Antibody Fv substitutions against dynactin subunit 5

The target is dynactin subunit 5 from Saccharomycodes ludwigii.

Target sequence: MEKGKKKDIDINRAKWIETNNGNRISIEAIIKVPENILIKGRCCFHPNCKILTINDKNDGKHQGNQISMGEVVILAEDCALLCKSDNDSVQNKHIMKLGSFIYIGEGTELSNVLKLHDRIIVGKNCKIPNNCEVGSVVIIQDGIKLPNHYKIPSYSKVVGNHGKGTSGVTEDFVIQQLEPCFYALIENWCMQLYVGVPISIVQNEMGSYGVYV

Starting Fv, numbered sequentially along each chain: VH: DVQLQESGPSLVKPSQTLSLTCSVTGDSITYDLWSWIRKFPGNRLEYMGYVFLGDVTDYNPSLKSRISITRDTSKNQYYLDLNSVTTEDTATYYCANDSLDYWGQGTLVTVSA VL: DIVLTQSPATLSVTPGNSVSLSCRASQSIGNVLHWYQQKSHESPRLLIKYASTLESGIPSRFRGRGRGTRFRLSINSVETEDFGMYFCQQSYSVLYTFGGGTKLEIK

This is the structural model for those sequences.
Amino acid sequence: MEKGKKKDIDINRAKWIETNNGNRISIEAIIKVPENILIKGRCCFHPNCKILTINDKNDGKHQGNQISMGEVVILAEDCALLCKSDNDSVQNKHIMKLGSFIYIGEGTELSNVLKLHDRIIVGKNCKIPNNCEVGSVVIIQDGIKLPNHYKIPSYSKVVGNHGKGTSGVTEDFVIQQLEPCFYALIENWCMQLYVGVPISIVQNEMGSYGVYV
Amino acid sequence: DVQLQESGPSLVKPSQTLSLTCSVTGDSITYDLWSWIRKFPGNRLEYMGYVFLGDVTDYNPSLKSRISITRDTSKNQYYLDLNSVTTEDTATYYCANDSLDYWGQGTLVTVSA
Amino acid sequence: DIVLTQSPATLSVTPGNSVSLSCRASQSIGNVLHWYQQKSHESPRLLIKYASTLESGIPSRFRGRGRGTRFRLSINSVETEDFGMYFCQQSYSVLYTFGGGTKLEIK
């Protein structure tokens, strides 16, 4: 199967594949229906992250759901982006939009999210469910579960009230304000992650394509 | 609420390394920017630098060759190392959070033979 | 780096009078300037965030204003507890920087 997007994400002989637009994709990344996944460039998909557009062939003719991303979207190990149809909805497809300079932490699940804007860090094991929207310059700490349809304003830090001592996921959180300097801090950190792609893996395996040889 | 506390030696000899610890309670340090600031005897404040997520740092250019700020999220602590100190490094050292609205009590470090 | 220049270096005032302290930034920083008070042997205390927002627990006699490169802290009817050092600080960019301070002292 050879599509434009699938060809850009050609998983064949190396631990990592780099596309023409600079996307760096682990051969262990799990991508379903790649023609419905639009990626601008310089994104990084770590091992066992999942990017799934799930189509329940309700009408047999539709392309189904889509996920779109800007630049420098970093998907950590075992995180999941799931875009699937609501069987009870008049909406026959869902479009999940991610902006640029975004980090999605290990084990975090985005399910039918409406939009993530730009410069966002999501910690480990978070759950961001249906129709949530996240503004620009946002940090979500580990283990946060948002309610459906929740909107996080720009320049926000989402902090769990009992999260440090509590394992798992909490719905008990507060919003704090981030300083304007976080605009550049988040962007620069995402760029460092893109350039450095987990150094221990890339340095040992990539040869001339990694940050080090 | 967040509480910060500096700890370390109060006296350091010239040419040695000044090493301080900031212990943070009441919040995780993982996703925040954590700062070191010092106040000289003449009441001048100097922002020394920070550590951020992924151990990202940036330092005051006047200190860049001598300073290291690190963290240990498992202990909820972050650290200051200032190498090759001189008597001009005598100051009260503070740790502080990202918006500088929570400060430690400060620790006076004197550099003398 | 963004340089903050405070003036005057020292301001002598009789309690009950009003004063104004200045902070000038070397480039525009919008409203991203904060004011601190520091008394002897204490940690700095945040008074005002974002040029004009009074922190919880700070008396209403403190007022901030400014935008761009010029900022002022005003204290109406100075009280004896107000004497000490005052610093401006910017968080528009990292690295943060402080002004050189203004000492408020009894006349």
């Amino acid at each position: 199967m050879e599509k434009g997007k699938k060809k850009d994400i050609d998983i064949n002989r190396a631990k990592w594949i780099e596309t023409n637009n600079g996307n760096r994709i682990s051969i262990e990344a799990i991508i379903k229906v790649p023609e419905n996944i639009l990626i601008k460039g310089r994104c990084c998909f770590h091992p066992n992250c999942k990017i799934l557009t799930i189509n329940d062939k309700n009408d047999g003719k539709h392309q189904g759901n889509q996920i779109s991303m800007g630049e420098v979207v970093i998907l950590a190990e075992d995180c999941a982006l799931l875009c699937k149809s609501d069987n009870d909805s008049v909406q026959n497809k869902h479009i999940m939009k991610l902006g640029s300079f975004i980090y999605i932490g290990e084990g975090t699940e985005l399910s039918n999210v409406l939009k993530l804007h730009d410069r966002i860090i999501v910690g480990k094991n978070c759950k961001i469910p249906n129709n949530c929207e996240v503004g620009s310059v946002v940090i979500i700490q580990d283990g946060i579960k948002l309610p459906n349809h929740y909107k996080i304003p720009s320049y926000s830090k989402v902090v769990g009230n009992h999260g440090k001592g509590t394992s798992g996921v909490t719905e008990d959180f507060v919003i704090q304000q981030l300083e304007p300097c976080f605009y550049a801090l988040i962007e620069n950190w995402c760029m460092q992650l893109y350039v450095g792609v987990p150094i221990s893996i890339v340095q040992n395996e990539m040869g001339s394509y990694g940050v080090y040889v | 609420d967040v509480q910060l506390q500096e700890s370390g030696p109060s006296l350091v000899k010239p040419s040695q390394t000044l090493s301080l610890t900031c212990s943070v309670t009441g919040d995780s340090i993982t996703y925040d920017l954590w700062s070191w600031i010092r106040k000289f005897p003449g009441n001048r404040l100097e922002y020394m630098g920070y550590v951020f997520l992924g151990d990202v740092t940036d330092y005051n250019p006047s200190l860049k060759s001598r300073i290291s700020i690190t963290r240990d999220t498992s202990k909820n602590q972050y650290y200051l190392d200032l190498n090759s100190v001189t008597t001009e490094d005598t100051a009260t050292y503070y740790c502080a959070n990202d918006s500088l609205d929570y400060w430690g009590q400060g620790t006076l470090v004197t550099v003398s033979a | 780096d963004i340089v903050l220049t405070q003036s005057p270096a020292t301001l002598s005032v009789t309690p009950g009078n009003s004063v104004s302290l200045s902070c000038r930034a070397s480039q525009s920083i919008g409203n991203v300037l904060h004011w601190y008070q520091q008394k002897s042997h204490e940690s700095p205390r945040l008074l005002i965030k974002y040029a004009s927002t009074l922190e919880s627990g700070i008396p209403s006699r403190f007022r901030g204003r400014g935008r761009g490169t010029r900022f002022r802290l005003s204290i109406n009817s100075v009280e004896t507890e107000d004497f000490g050092m005052y610093f401006c600080q910017q968080s528009y960019s990292v690295l943060y920087t402080f002004g050189g301070g203004t000492k408020l002292e009894i006349k």

All structures and binding changes here are computed predictions, not measurements.

1. Heavy-chain L53F replaces a CDR-H2 leucine that lies against target Ile121 and Trp189 and makes a backbone hydrogen bond with Trp189. Predicted affinity falls sharply from that of the starting design, which remains the reference. The mutant has no reliable modelled pose, so poor accommodation of the larger ring is only a possible explanation.

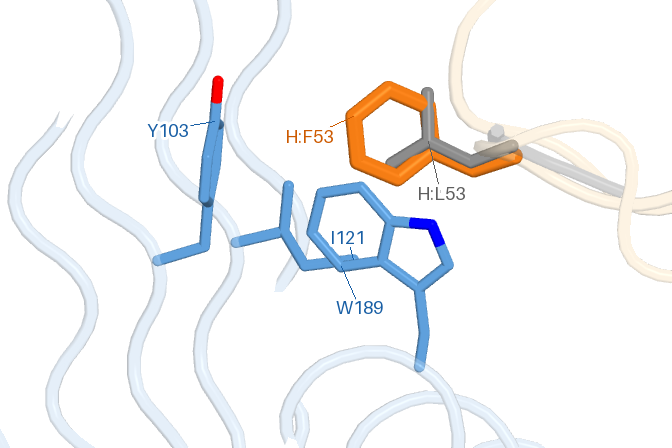
Heavy-chain L53F near target Tyr103, Ile121 and Trp189, with the old side chain gray, the new one orange and target residues blue. The close-ups each come from a single predicted structure, whose polar contacts are dashed; the text goes by what most predictions agree on, which may be fewer bonds.

2. Heavy-chain F52L alters the neighboring phenylalanine, which contacts target Ile139, Phe182 and Leu185. The substitution is predicted to destabilize the complex severely and is dropped. Again no dependable pose emerges. Leucine is hydrophobic but may be too small to span this patch.

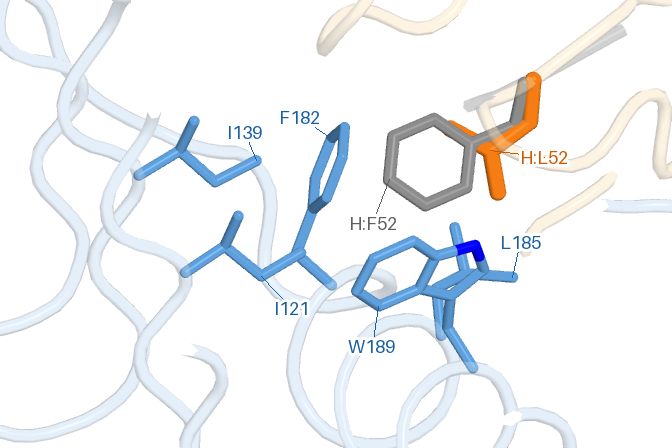
Heavy-chain F52L with target Ile121, Ile139, Phe182, Leu185 and Trp189.

3. Heavy-chain L53Y puts tyrosine in place of the leucine touching target Ile121 and Trp189. Predicted affinity falls steeply, and the reference stands. The pose is too uncertain to assign contacts, but the similar result with phenylalanine points to the ring rather than the hydroxyl.

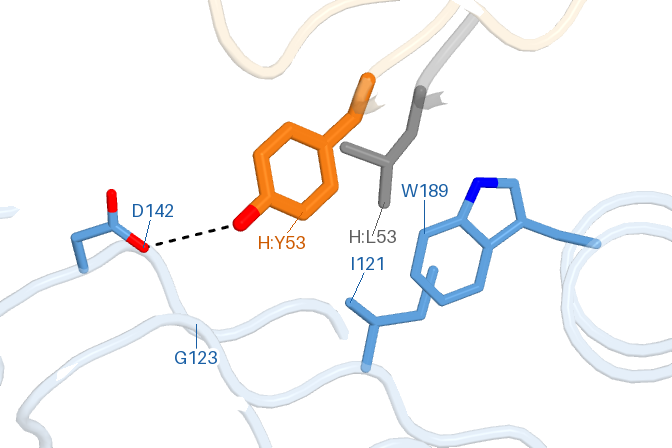
Heavy-chain L53Y with target Ile121, Gly123, Asp142 and Trp189.

4. Heavy-chain D32G removes a CDR-H1 aspartate that forms a salt bridge with target Lys157. The substitution is predicted to stabilize the complex, and this mutant becomes the reference. Gly32 only grazes Lys157, while heavy-chain Asp27 takes over the salt bridge and gains a hydrogen bond to target Gln141. Glycine may give the loop the room or flexibility to adopt this arrangement.

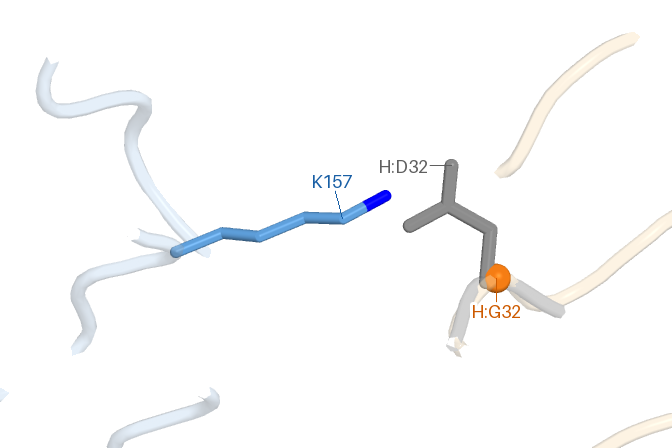
Heavy-chain D32G beside target Lys157.

5. Heavy-chain Y31F removes the hydroxyl from a CDR-H1 tyrosine that touches target Ile121, Gly123, Ile139, Gln141 and Asp142 and hydrogen-bonds to Asp142. Predicted affinity is essentially unchanged, so Tyr31 stays. Phe31 loses that bond and the Ile121 contact but keeps the rest. Heavy-chain Asp27 also loses its bond to target Gln141, while heavy-chain Phe52 reaches target Trp189. The ring appears to matter more than its hydroxyl.

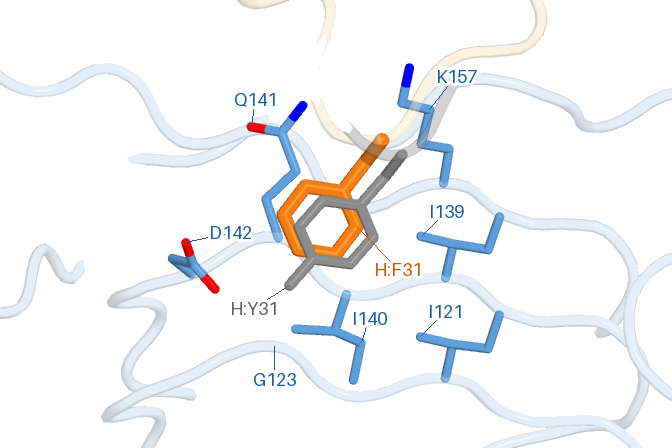
Heavy-chain Y31F with target Ile121, Gly123, Ile139, Gln141 and Asp142.

6. Light-chain S91F replaces a CDR-L3 serine that sits against target Glu179 and hydrogen-bonds to it. A large fall in predicted affinity rules the mutant out. Phe91 still touches Glu179 but cannot supply the side-chain hydrogen bond, probably leaving the carboxylate short of a partner beside a nonpolar ring.

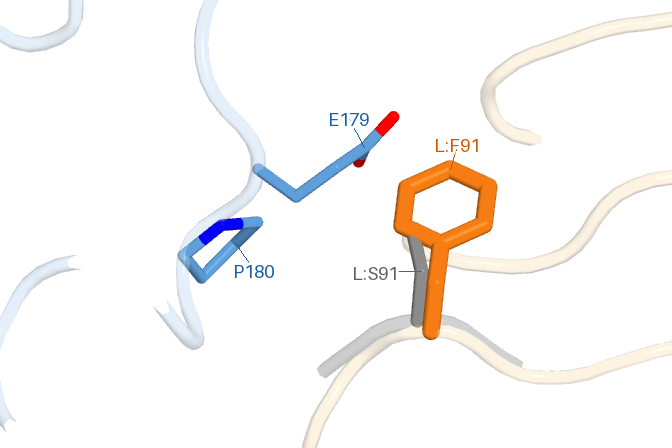
Light-chain S91F with target Glu179 and Pro180.

7. Light-chain Y92L changes a CDR-L3 tyrosine that makes only marginal contact with target Pro180 and Cys181. Predicted affinity rises, and Y92L joins heavy-chain D32G in the reference. Light-chain Leu92 and Ser91 both gain main-chain hydrogen bonds with the Cys181 backbone, and light-chain Val94 meets target Leu185. The benefit seems indirect, with the smaller side chain letting the loop settle against the target helix.

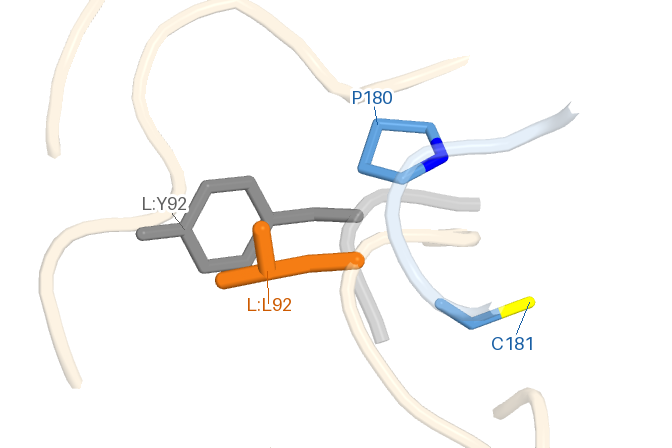
Light-chain Y92L with target Pro180 and Cys181.

8. Heavy-chain G26Y adds a large side chain at a CDR-H1 position with no persistent target contact. The mutant is predicted to bind about as well as the reference and is not retained. Tyr26 merely brushes target His162, presumably burying too little surface to matter.

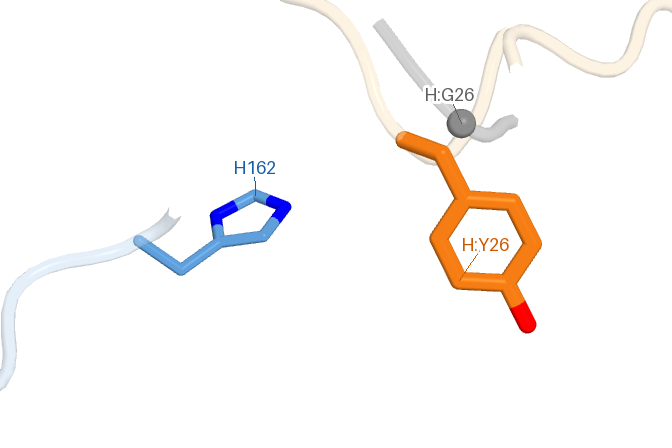
Heavy-chain G26Y near target His162.

9. Heavy-chain S99L replaces a CDR-H3 serine resting against target Glu179. This is predicted to destabilize the complex strongly, and Ser99 is kept. Leu99 still contacts Glu179, but heavy-chain Leu33 leaves target Leu185, and backbone hydrogen bonds are lost between heavy-chain Leu53 and target Trp189 and between light-chain Ser91 and target Cys181. Such scattered losses suggest that the added bulk shifts the whole Fv.

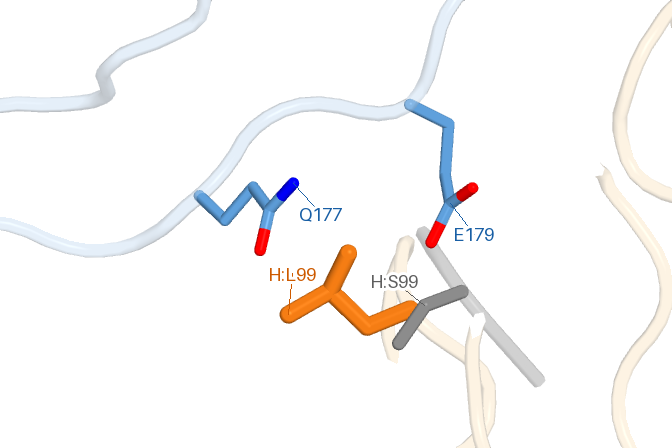
Heavy-chain S99L with target Gln177 and Glu179.

10. Light-chain Y50W enlarges a CDR-L2 tyrosine that contacts target Gln177 and Pro180 and hydrogen-bonds to Glu179. Predicted affinity holds level, leaving the reference as it is. Trp50 keeps both packing contacts without the hydrogen bond. Either that bond contributes little or the broader ring compensates for it.

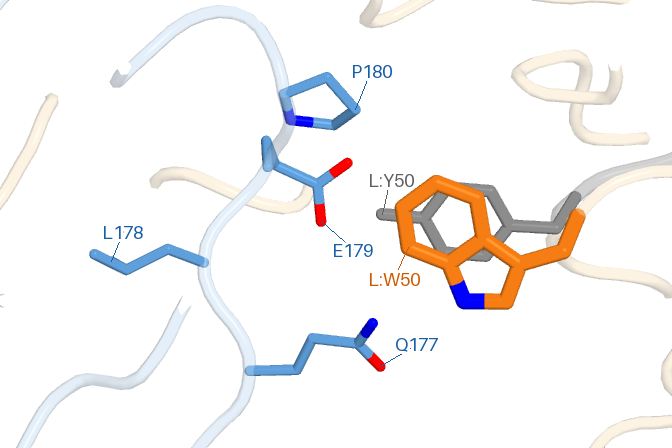
Light-chain Y50W with target Gln177, Leu178, Glu179 and Pro180.

11. Heavy-chain L53F is tested on the reference carrying both accepted substitutions, where Leu53 still contacts target Ile121 and Trp189. Predicted affinity falls, though less than before, and leucine is retained. Phe53 preserves those contacts and the backbone hydrogen bond and adds target Tyr103. Heavy-chain Phe52 and Val56 also gain contacts, while light-chain Val94 loses target Leu185. The contacts do not readily explain the decline.

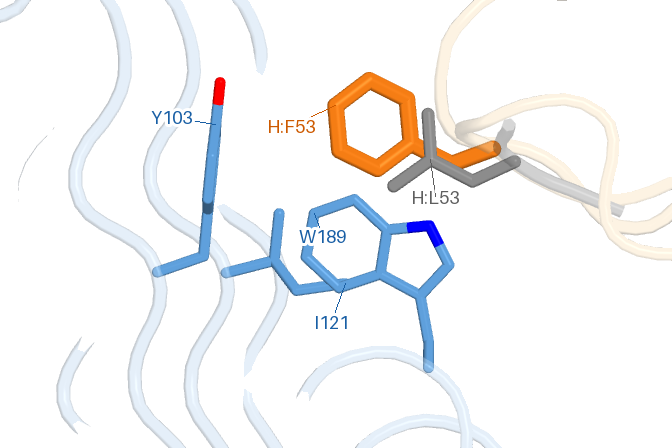
Heavy-chain L53F with target Tyr103, Ile121 and Trp189.

12. Heavy-chain S99N introduces an amide in place of the serine beside target Glu179. The substitution is predicted to destabilize the complex and is discarded. Asn99 keeps the Glu179 contact and even adds a hydrogen bond to the backbone of target Gln177. Since leucine also fares poorly, space is probably limited here, with a polar side chain the better tolerated of the two.

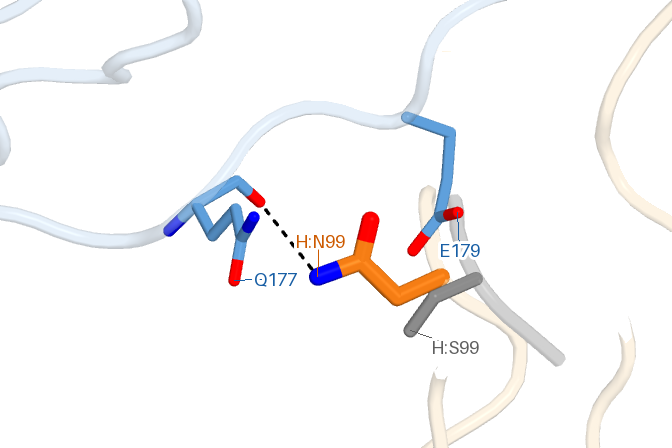
Heavy-chain S99N with target Gln177 and Glu179.

13. Heavy-chain V56F changes a CDR-H2 valine that in the current reference scarcely reaches target Trp189 and Gln192. Predicted affinity rises, and V56F is carried into the new reference. Phe56 lies along the target helix against Leu185, Asn188, Trp189 and Gln192. Heavy-chain Phe52 gains target Ile121 and Trp189, although light-chain Val94 loses Leu185. The ring likely covers helix surface that valine is too short to bury.

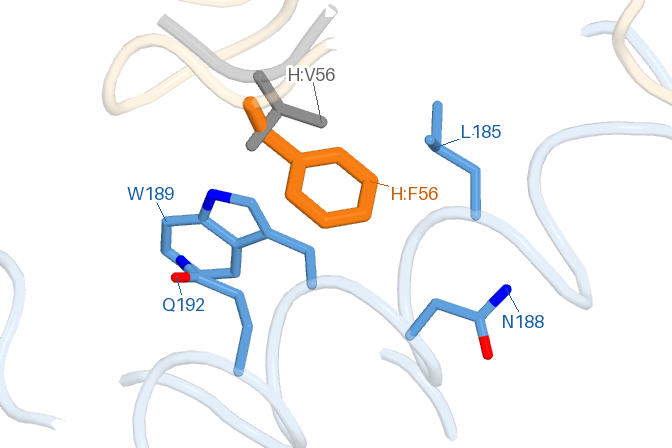
Heavy-chain V56F with target Leu185, Asn188, Trp189 and Gln192.

14. Heavy-chain D98Y replaces a CDR-H3 aspartate that now forms a salt bridge with target Lys157. The mutant shows a steep fall in predicted affinity and is set aside. Tyr98 trades the bridge for contact with target Cys181. Heavy-chain Phe52 loses target Phe182, light-chain Val32 loses target Pro180, and the salt bridge from light-chain framework Lys49 to target Glu179 breaks. Lost charge and added bulk may both contribute.

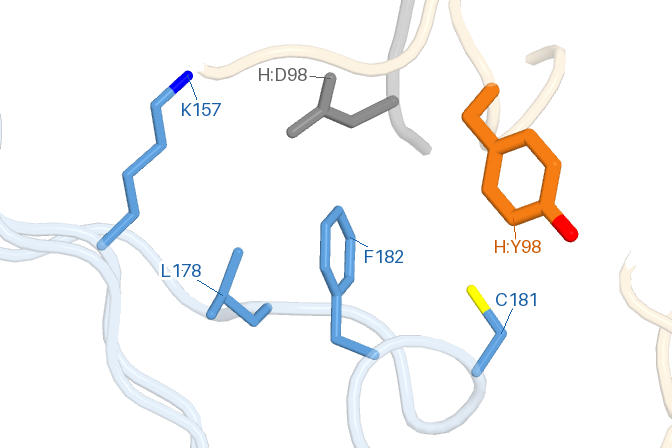
Heavy-chain D98Y with target Lys157, Leu178, Cys181 and Phe182.

15. Light-chain S91F is repeated with Ser91 now hydrogen-bonded to both target Glu179 and the Cys181 backbone. It is again predicted to destabilize the complex, though less severely, and serine stays. Phe91 touches target Glu179 and Pro180 but makes neither bond. The salt bridges from heavy-chain Asp98 to target Lys157 and from light-chain Lys49 to Glu179 also disappear, suggesting that the ring disrupts the surrounding polar network.

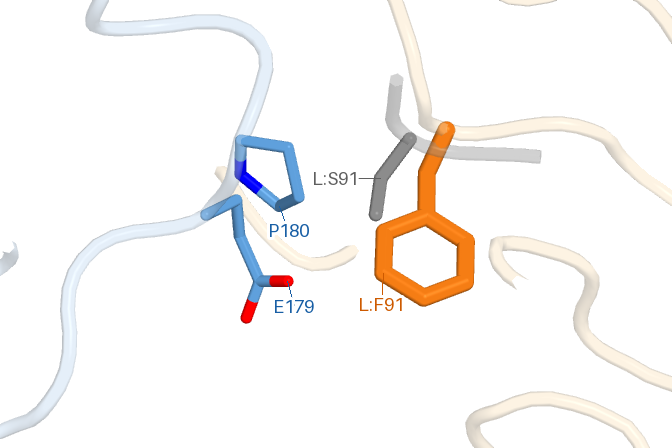
Light-chain S91F beside target Glu179 and Pro180.

16. Heavy-chain F52L is revisited with Phe52 now contacting target Ile121, Ile139, Phe182, Leu185 and Trp189. Predicted affinity falls sharply, and the reference is unchanged. Leu52 retains only Leu185. Heavy-chain Tyr50 and Phe56 both lose Leu185, and Phe56 also loses target Asn188. New contacts from heavy-chain Asp27 to target Gln141 and Val159 do not compensate. The Phe52 ring appears to anchor the hydrophobic cluster.

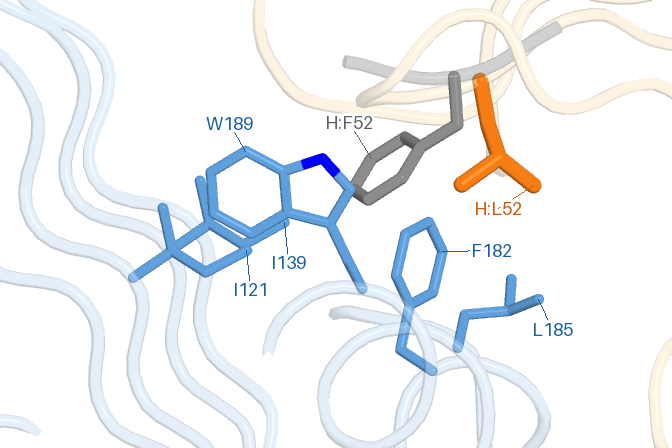
Heavy-chain F52L among target Ile121, Ile139, Phe182, Leu185 and Trp189.

17. Heavy-chain Y31F is retested, with Tyr31 making its original contacts, including the hydrogen bond to target Asp142. No appreciable change in affinity is predicted, and tyrosine remains. Phe31 gives up that bond and target Ile121 but still touches target Gly123, Ile139, Gln141 and Asp142, again suggesting that the hydroxyl is dispensable.

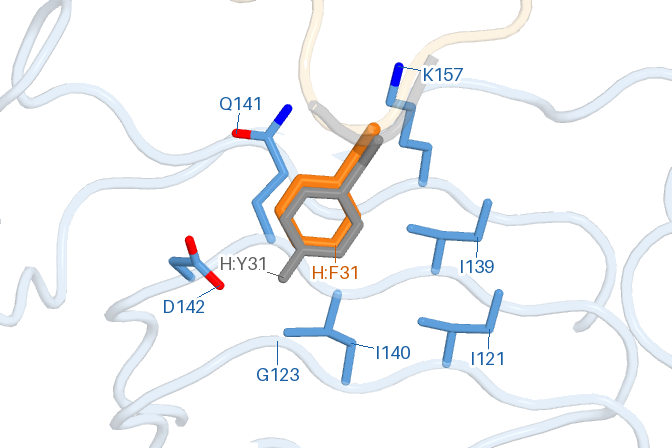
Heavy-chain Y31F beside target Ile121, Gly123, Ile139, Gln141 and Asp142.

The best design combines heavy-chain D32G+V56F with light-chain Y92L. Its predicted affinity is far above that of the starting Fv, and its interface is modelled with confidence.

Final sequence: VH: DVQLQESGPSLVKPSQTLSLTCSVTGDSITYGLWSWIRKFPGNRLEYMGYVFLGDFTDYNPSLKSRISITRDTSKNQYYLDLNSVTTEDTATYYCANDSLDYWGQGTLVTVSA VL: DIVLTQSPATLSVTPGNSVSLSCRASQSIGNVLHWYQQKSHESPRLLIKYASTLESGIPSRFRGRGRGTRFRLSINSVETEDFGMYFCQQSLSVLYTFGGGTKLEIK

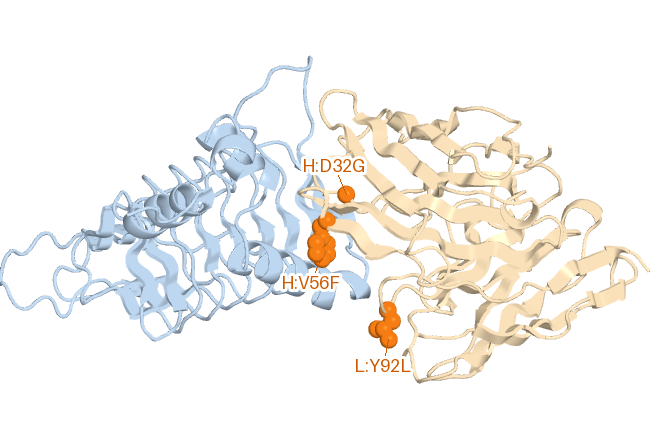
The whole final complex, with the target pale blue, the Fv pale orange and side chains that differ from the start as orange spheres.

The predictions favor a binder that covers the target's hydrophobic patch of Ile121, Ile139, Phe182, Leu185 and Trp189 with well-matched side chains. Phenylalanine suits heavy-chain position 52 at its center and position 56 along the helix, whereas position 53 prefers leucine to either aromatic residue tried. Either tyrosine or phenylalanine serves at heavy-chain position 31, and light-chain position 50 accepts tyrosine or tryptophan.

Around the target's charged residues, the predictions favor small polar groups and complementary charges: heavy-chain Asp98 for Lys157, and heavy-chain Ser99 with light-chain Ser91 and Lys49 for Glu179. Glycine at heavy-chain position 32 and leucine at light-chain position 92 appear to help by letting their loops form other bonds, the latter with the backbone of target Cys181. The changes to avoid are shrinking heavy-chain Phe52 and adding bulk at heavy-chain positions 53, 98 and 99 or light-chain position 91, even where the larger residue makes a new contact.